The target is a putative pterin-4-alpha-carbinolamine dehydratase from Rhodanobacteraceae. Its site is a patch of helix and loop, drawn mostly from the N-terminal region, and the binder is a nanobody.

Target sequence: MTLTELARLHCQSRHGSPPLGSLQAQELLALLPGWNLADGGRALQRRLDFPDFQRTLGFINAVGYIANQQDHHPDLQAAYGFCELTWTTHDTGGLSLNDFICAARCQALIDG

Starting nanobody: QVKLQESGGGLVQPGGSLRLSCASSVPISDFYVMGWYRQAPGKQRELVAGIKDDGRTKYADSVKGRFTISRDDAKNTVFLQMNSLTTEDTAVYYCNALLLDSRIGEEYWGQGTQVTVSS

Modelled complex:
Amino acid sequence: MTLTELARLHCQSRHGSPPLGSLQAQELLALLPGWNLADGGRALQRRLDFPDFQRTLGFINAVGYIANQQDHHPDLQAAYGFCELTWTTHDTGGLSLNDFICAARCQALIDG
Amino acid sequence: QVKLQESGGGLVQPGGSLRLSCASSVPISDFYVMGWYRQAPGKQRELVAGIKDDGRTKYADSVKGRFTISRDDAKNTVFLQMNSLTTEDTAVYYCNALLLDSRIGEEYWGQGTQVTVSS
Repeated sequence: MTLTELARLHCQSRHGSPPLGSLQAQELLALLPGWNLADGGRALQRRLDFPDFQRTLGFINAVGYIANQQDHHPDLQAAYGFCELTWTTHDTGGLSLNDFICAARCQALIDG
Repeated sequence: QVKLQESGGGLVQPGGSLRLSCASSVPISDFYVMGWYRQAPGKQRELVAGIKDDGRTKYADSVKGRFTISRDDAKNTVFLQMNSLTTEDTAVYYCNALLLDSRIGEEYWGQGTQVTVSS
């Protein structure tokens, strides 16, 4: 499994599902350099720095497009030169595969 | 449609051994990673052992040297050999598998099998 293959997967409803197993989360995290687990392993987080606000907002808009397409949305924190993305799945009380799919799709924006 | 069924649990005395099996309704070569988790009453579910499609294994510190995970692709089964059991190993043991297809990924859990270590 590669980052590119992970980014091609589609989010699904996780209603009624338990959180993703911690081993499964760690193995998926290994595909996402620069991303970290947060909130005791219940969230997946990435901070990105940009040279100016225009590029920061451009990235945020692209993330918004992905989130709407996948019907799965991050928490965002941003200022002039950075954006911090936090993915979690409230329906599970922790992580789901959706978080890793969305992170991979965001990483594809960063790399491309 | 994918189903995981655990078996092999039971009552055992401290120092004893058990072997758990997790049978899959689909080839286990299709899974990216499989694992065993356990949950004792009043505690959170915790990883025990895992095995990847390439055969690499991982163990919780509390079970290293005592437990061995293995797979038999011909039988579509993952095993957990548990030796030198203590009362701290008493829990429901769950099989878990992550399937990553070309478009969709899914995580599957078994129903669980009770392991009780008691004198």

Residues are numbered sequentially along each chain, not by an antibody scheme. All structures and binding changes here are computational predictions, not observations.

At the start, the binder's Val33, Tyr37, Leu47, Lys58, Asn96 and Leu98 gather around the target helix bearing Leu23 and Gln24, while its Lys52 forms a salt bridge with target Glu27. The rest of CDR3 reaches across neighbouring loops. This design is the first running best.

The first variant combines G50D and E107R. Gly50 in CDR2 grazes target Leu23, while Glu107 in CDR3 rests on target Leu20 and hydrogen-bonds to the backbone of Gly21. The predicted change in binding is a large decrease. No reliable pose emerges, so neither crowding by the aspartate nor the reversed charge can be singled out, and both mutations are dropped.

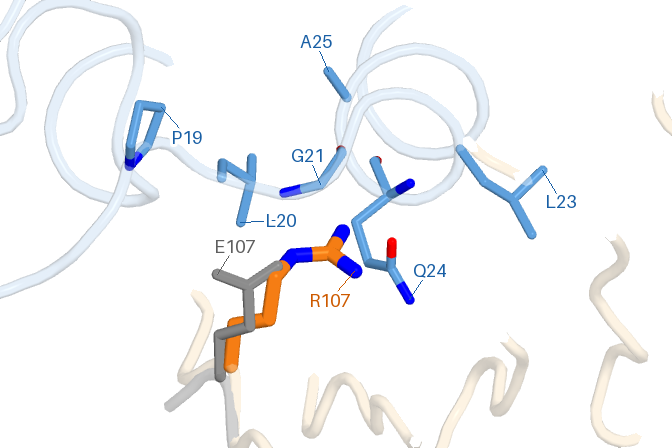
E107R, laid onto the earlier design's pose near target Leu20 and Gly21, with the old side chain gray, the new one orange and target residues blue. Each close-up shows one of several predicted models, with close polar atoms joined by dashes; only those that persist from model to model count as bonds in the text.

I104L alters a CDR3 residue that lies against target Gln12. This mutation is predicted to leave binding about as it is. Leucine only brushes Gln12, and binder Tyr32 gains contact with target Glu27. The exact branching at this position seems to matter little, and Ile104 stays.

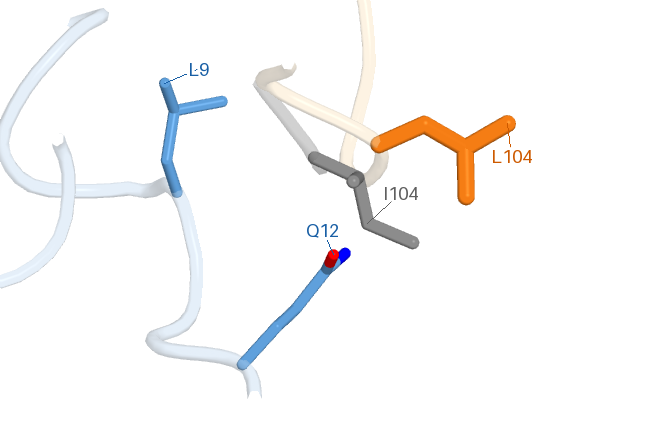
I104L beside target Leu9 and Gln12.

S102P replaces a CDR3 serine in faint contact with target Arg8 and Leu9. The computed outcome is a gain in binding, and the variant becomes the running best. Pro102 sits against target Glu5, and binder Tyr37 adds packing on target Gln24. Binder Leu100 shifts from target Leu97 to Leu28, while binder Arg103 loses its packing and backbone hydrogen bond with target His10. Proline restricts the backbone and may favor a useful loop shape.

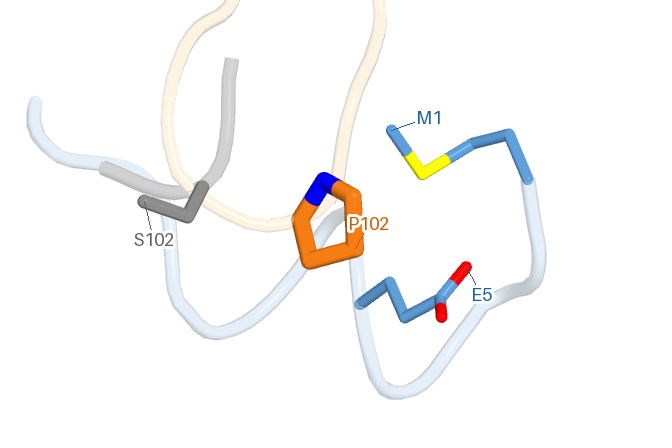
S102P beside target Met1 and Glu5.

With Pro102 in place, V33T puts a hydroxyl on a CDR1 residue that nestles against target Leu23 and Gln24. The modelled change in binding is a decrease. Thr33 hydrogen-bonds to target Gln24 and meets Glu27, but neither it nor binder Lys58 now packs against Leu23. The new bond apparently fails to repay the lost nonpolar contact, so valine is kept.

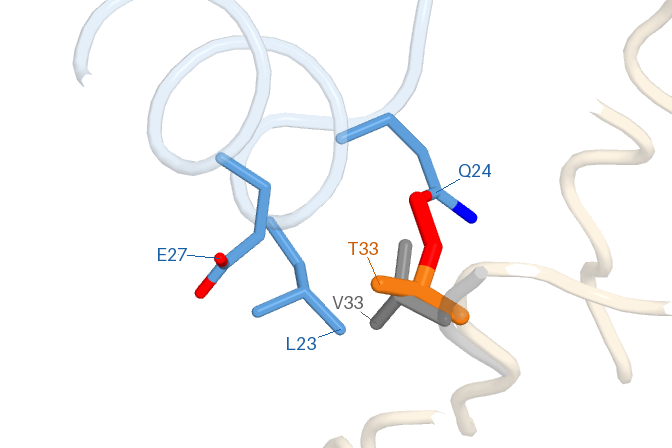
V33T with target Leu23, Gln24 and Glu27.

N96L changes a CDR3 asparagine that both touches and hydrogen-bonds to target Gln24. The mutation is predicted to weaken binding greatly, and the variant cannot be placed with confidence. Leucine is similar in size but has no amide, which suggests that Gln24 needs a polar partner here. Asn96 remains.

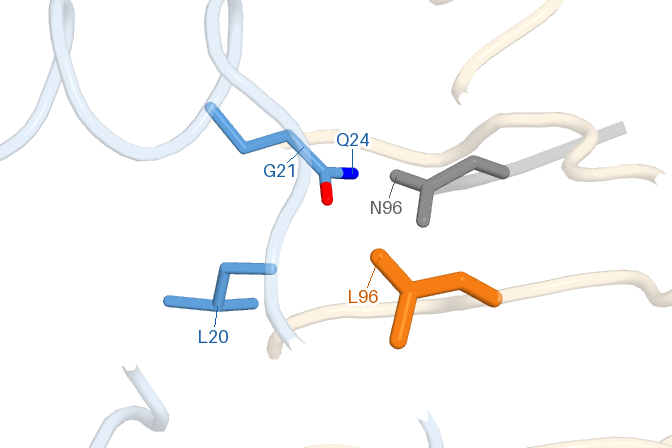
N96L near target Leu20, Gly21 and Gln24.

L98Q and G105Y arrive together in CDR3. Leu98 presses against target Gln24 and Leu28, and Gly105 skims target Leu9, Arg14 and Leu97. The predicted outcome is a large loss of binding, with no dependable pose. Lost hydrophobic packing, added bulk or both could be responsible, and neither mutation is kept.

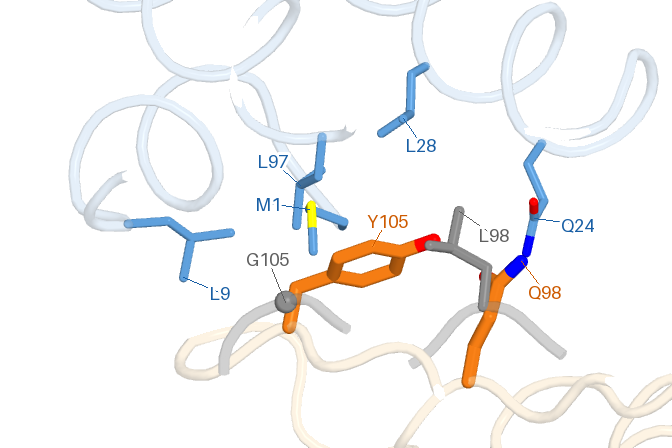
L98Q and G105Y among target Leu9, Gln24, Leu28 and Leu97.

G105W changes that lightly contacting glycine alone. The computed change in binding is a large decrease. Trp105 spreads over target Leu9, Gln12, Arg14, Leu97 and Ile101, with hydrogen bonds to Gln12 and the His10 backbone. However, binder Leu98 and Leu100 both leave target Leu28, and Tyr37 loses its packing on target Gln24. Making room for the ring may pull the binder away from the helix. Glycine stays.

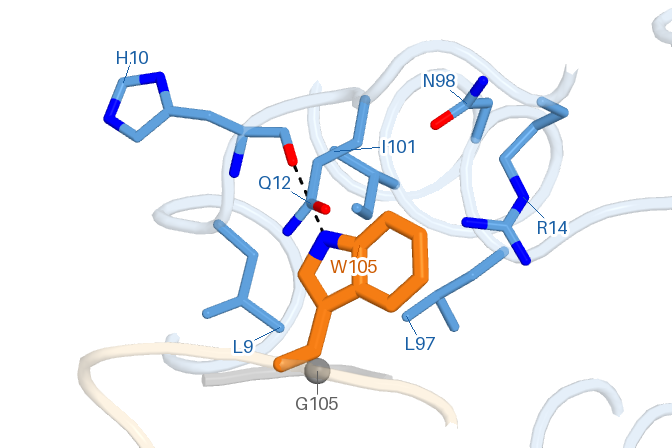
G105W among target Leu9, His10, Gln12, Arg14, Leu97 and Ile101.

The next variant pairs L100V with E106Y in CDR3. Leu100 contacts target Met1 and Leu28, and Glu106 forms a salt bridge with target Arg14. The pair is predicted to weaken binding and is set aside. Val100 meets target Met1 and Leu9, while Tyr106 merely grazes Leu97. Among other shifts, binder Arg103 regains its bond to target His10, and Tyr37 loses its bond to target Gln24. The missing salt bridge is a plausible cause, though it is not isolated.

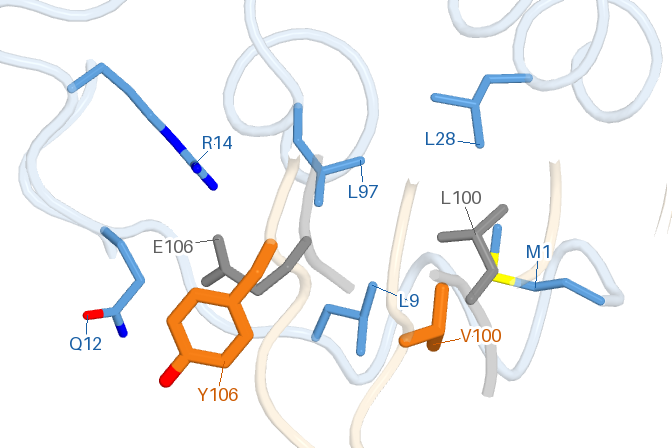
L100V and E106Y with target Met1, Leu9, Arg14, Leu28 and Leu97.

L100P and D101I replace the same leucine and its CDR3 neighbour Asp101, which lies at the fringe of target Met1 and Leu9. The modelled outcome is a large loss of binding. Pro100 keeps target Met1 but loses Leu28, and the new isoleucine scarcely reaches Leu9. A second proline so near Pro102 may distort the loop, although either mutation could contribute. The running best is unchanged.

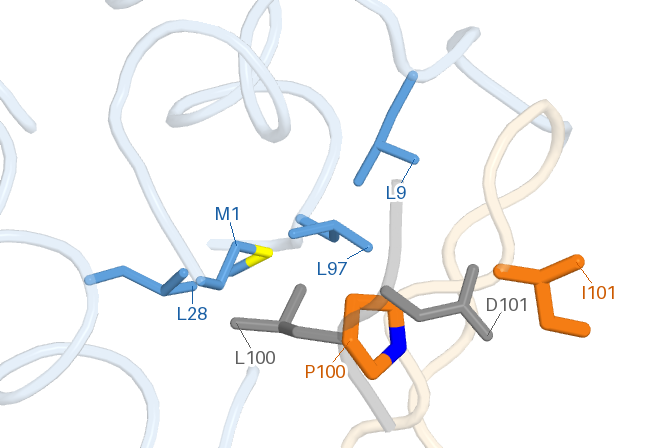
L100P and D101I near target Met1, Leu9, Leu28 and Leu97.

K52R and D101M change the CDR2 lysine paired with target Glu27 and, again, the peripheral Asp101. The predicted change in binding is a decrease, so neither is retained. Arg52 preserves the packing and salt bridge, and Met101 remains marginal. Binder Tyr37, Leu100 and Pro102 lose some packing, but the contacts at the mutated positions do not explain the result.

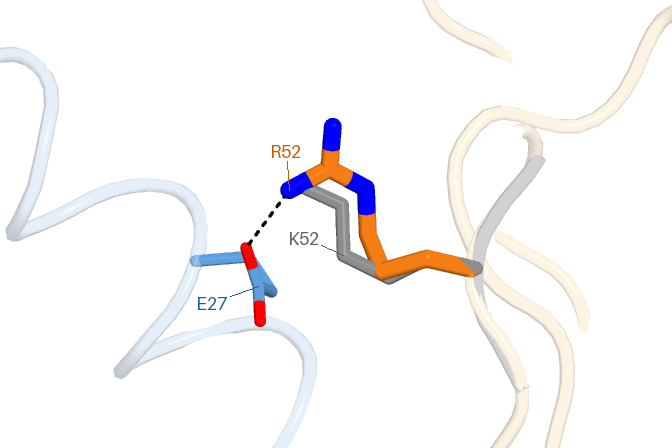
K52R opposite target Glu27.

L98W and E107W place two large rings in CDR3, where Leu98 meets target Gln24 and Leu28, and Glu107 meets target Leu20 and Gly21. Together they are predicted to weaken binding sharply. No trustworthy pose is found, perhaps because one or both positions lack room for tryptophan, and the pair is discarded.

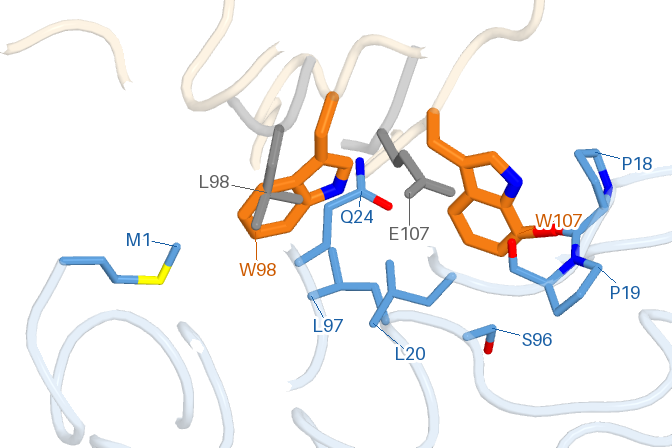
L98W and E107W near target Pro18, Leu20, Gln24 and Leu97.

L100S alone puts a small polar residue in place of the leucine lying on target Met1 and Leu28. The computed outcome is a large loss of binding. Ser100 hardly reaches target Met1 and Glu5, binder Tyr37 loses its hold on target Gln24, and binder Lys58 leaves target Leu23. Despite new contacts from binder Val33 and Leu98, the interface seems to need a substantial hydrophobic side chain here. Leu100 stays.

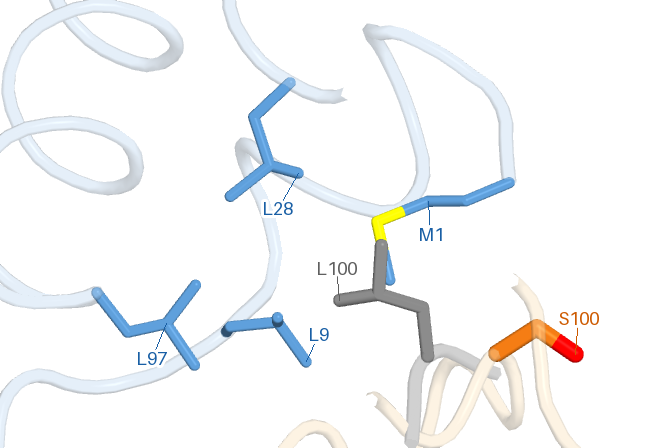
L100S with target Met1, Leu9, Leu28 and Leu97.

V33L and M34Y enlarge adjacent CDR1 residues. Val33 sits on target Leu23 and Gln24, which Met34 only brushes. The modelled change in binding is a large decrease. Leu33 keeps both contacts and adds target Glu27, while Tyr34 makes little contact and binder Leu100 and Pro102 lose packing. Position 34 usually faces into a nanobody's core, so tyrosine might disturb the fold, but the two effects cannot be separated. Both are dropped.

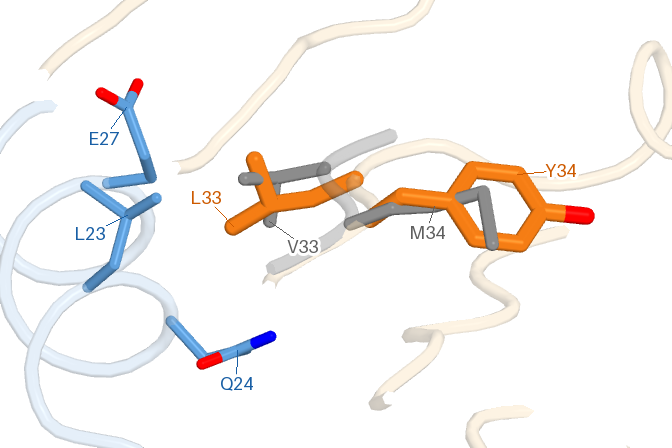
V33L and M34Y beside target Leu23, Gln24 and Glu27.

D101V and E107D come next. Asp101 lightly touches target Met1 and Leu9, while Glu107 lies on target Leu20 and bonds to the Gly21 backbone. The pair is predicted to strengthen binding and joins Pro102 in the running best. Val101 is still peripheral, and Asp107 keeps Leu20 but loses the hydrogen bond. Binder Leu100 returns from target Leu28 to Leu97, and Pro102 leaves target Glu5. These contacts offer no clear explanation, and neither mutation can be credited alone.

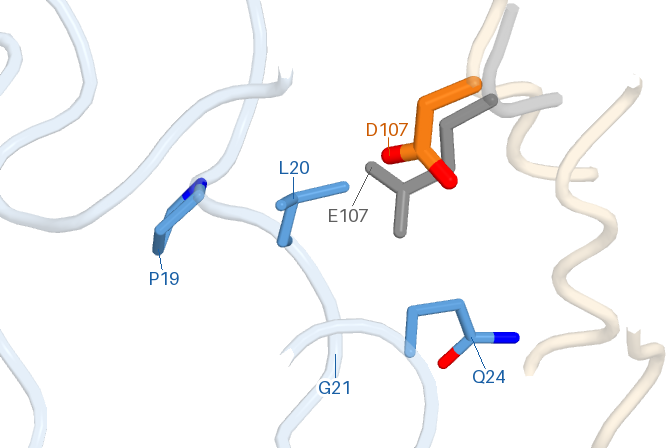
E107D beside target Pro19, Leu20, Gly21 and Gln24.

On this background, L98D and L100I alter the leucine against target Gln24 and Leu28 and the one against target Met1 and Leu97. The predicted outcome is a large loss of binding, without a reliable pose. Burying a carboxylate near Leu28 is probably costly, though the isoleucine may also fit poorly. Both leucines are retained.

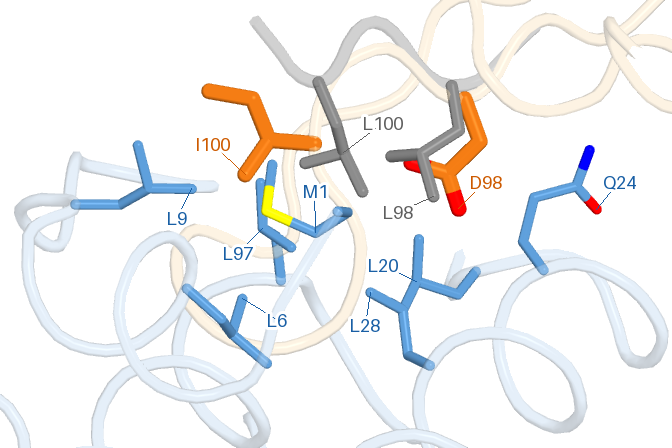
L98D and L100I, laid onto the earlier design's pose near target Met1, Gln24, Leu28 and Leu97.

G105D adds a charge where glycine skims target Leu9, Arg14 and Leu97. The computed change in binding is a large decrease, and the running best stands. Asp105 forms a salt bridge with target Arg14, touches Leu97 and hydrogen-bonds to Gln12, while binder Glu106 loses its own bond to Gln12. As with tryptophan, added contacts do not help, suggesting that the loop depends on glycine's small size or backbone freedom.

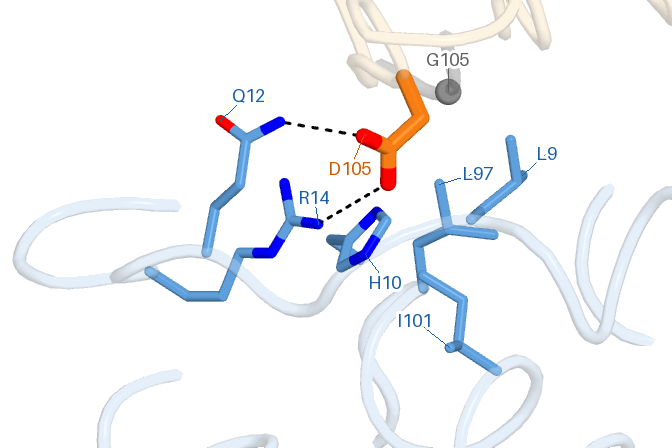
G105D among target Leu9, Gln12, Arg14 and Leu97.

The best design overall carries D101V, S102P and E107D. It is predicted to bind far better than the starting nanobody, and its interface is modelled with confidence.

Final nanobody: QVKLQESGGGLVQPGGSLRLSCASSVPISDFYVMGWYRQAPGKQRELVAGIKDDGRTKYADSVKGRFTISRDDAKNTVFLQMNSLTTEDTAVYYCNALLLVPRIGEDYWGQGTQVTVSS

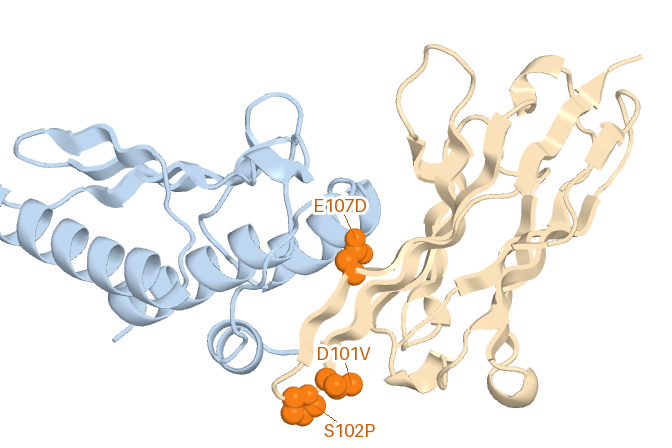
The whole final complex, with the target pale blue, the binder pale orange and the side chains that differ from the start as orange spheres.

The predictions favor a binder that meets the target helix with both polar and nonpolar groups. Target Gln24 takes hydrogen bonds from binder Tyr37 and Asn96, flanked by the aliphatic Val33 and Leu98, and target Leu23 is covered by binder Val33, Leu47 and Lys58. A leucine at binder position 100 suits target Met1 and Leu97. Complementary charges complete the site, with binder Lys52 facing target Glu27 and binder Glu106 facing target Arg14. The binder's aromatic Tyr32 and Trp109 add packing, though neither is varied here.

In CDR3, the predictions favor proline at 102, glycine at 105, and valine at 101 together with aspartate at 107. They disfavor leucine in place of the amide at 96, small polar residues at 33 or 100, and bulky or acidic side chains at 105. Every replacement of Leu98 also fares poorly, although always alongside another mutation. Against this target, preserving the fit around the helix appears to matter more than adding contacts.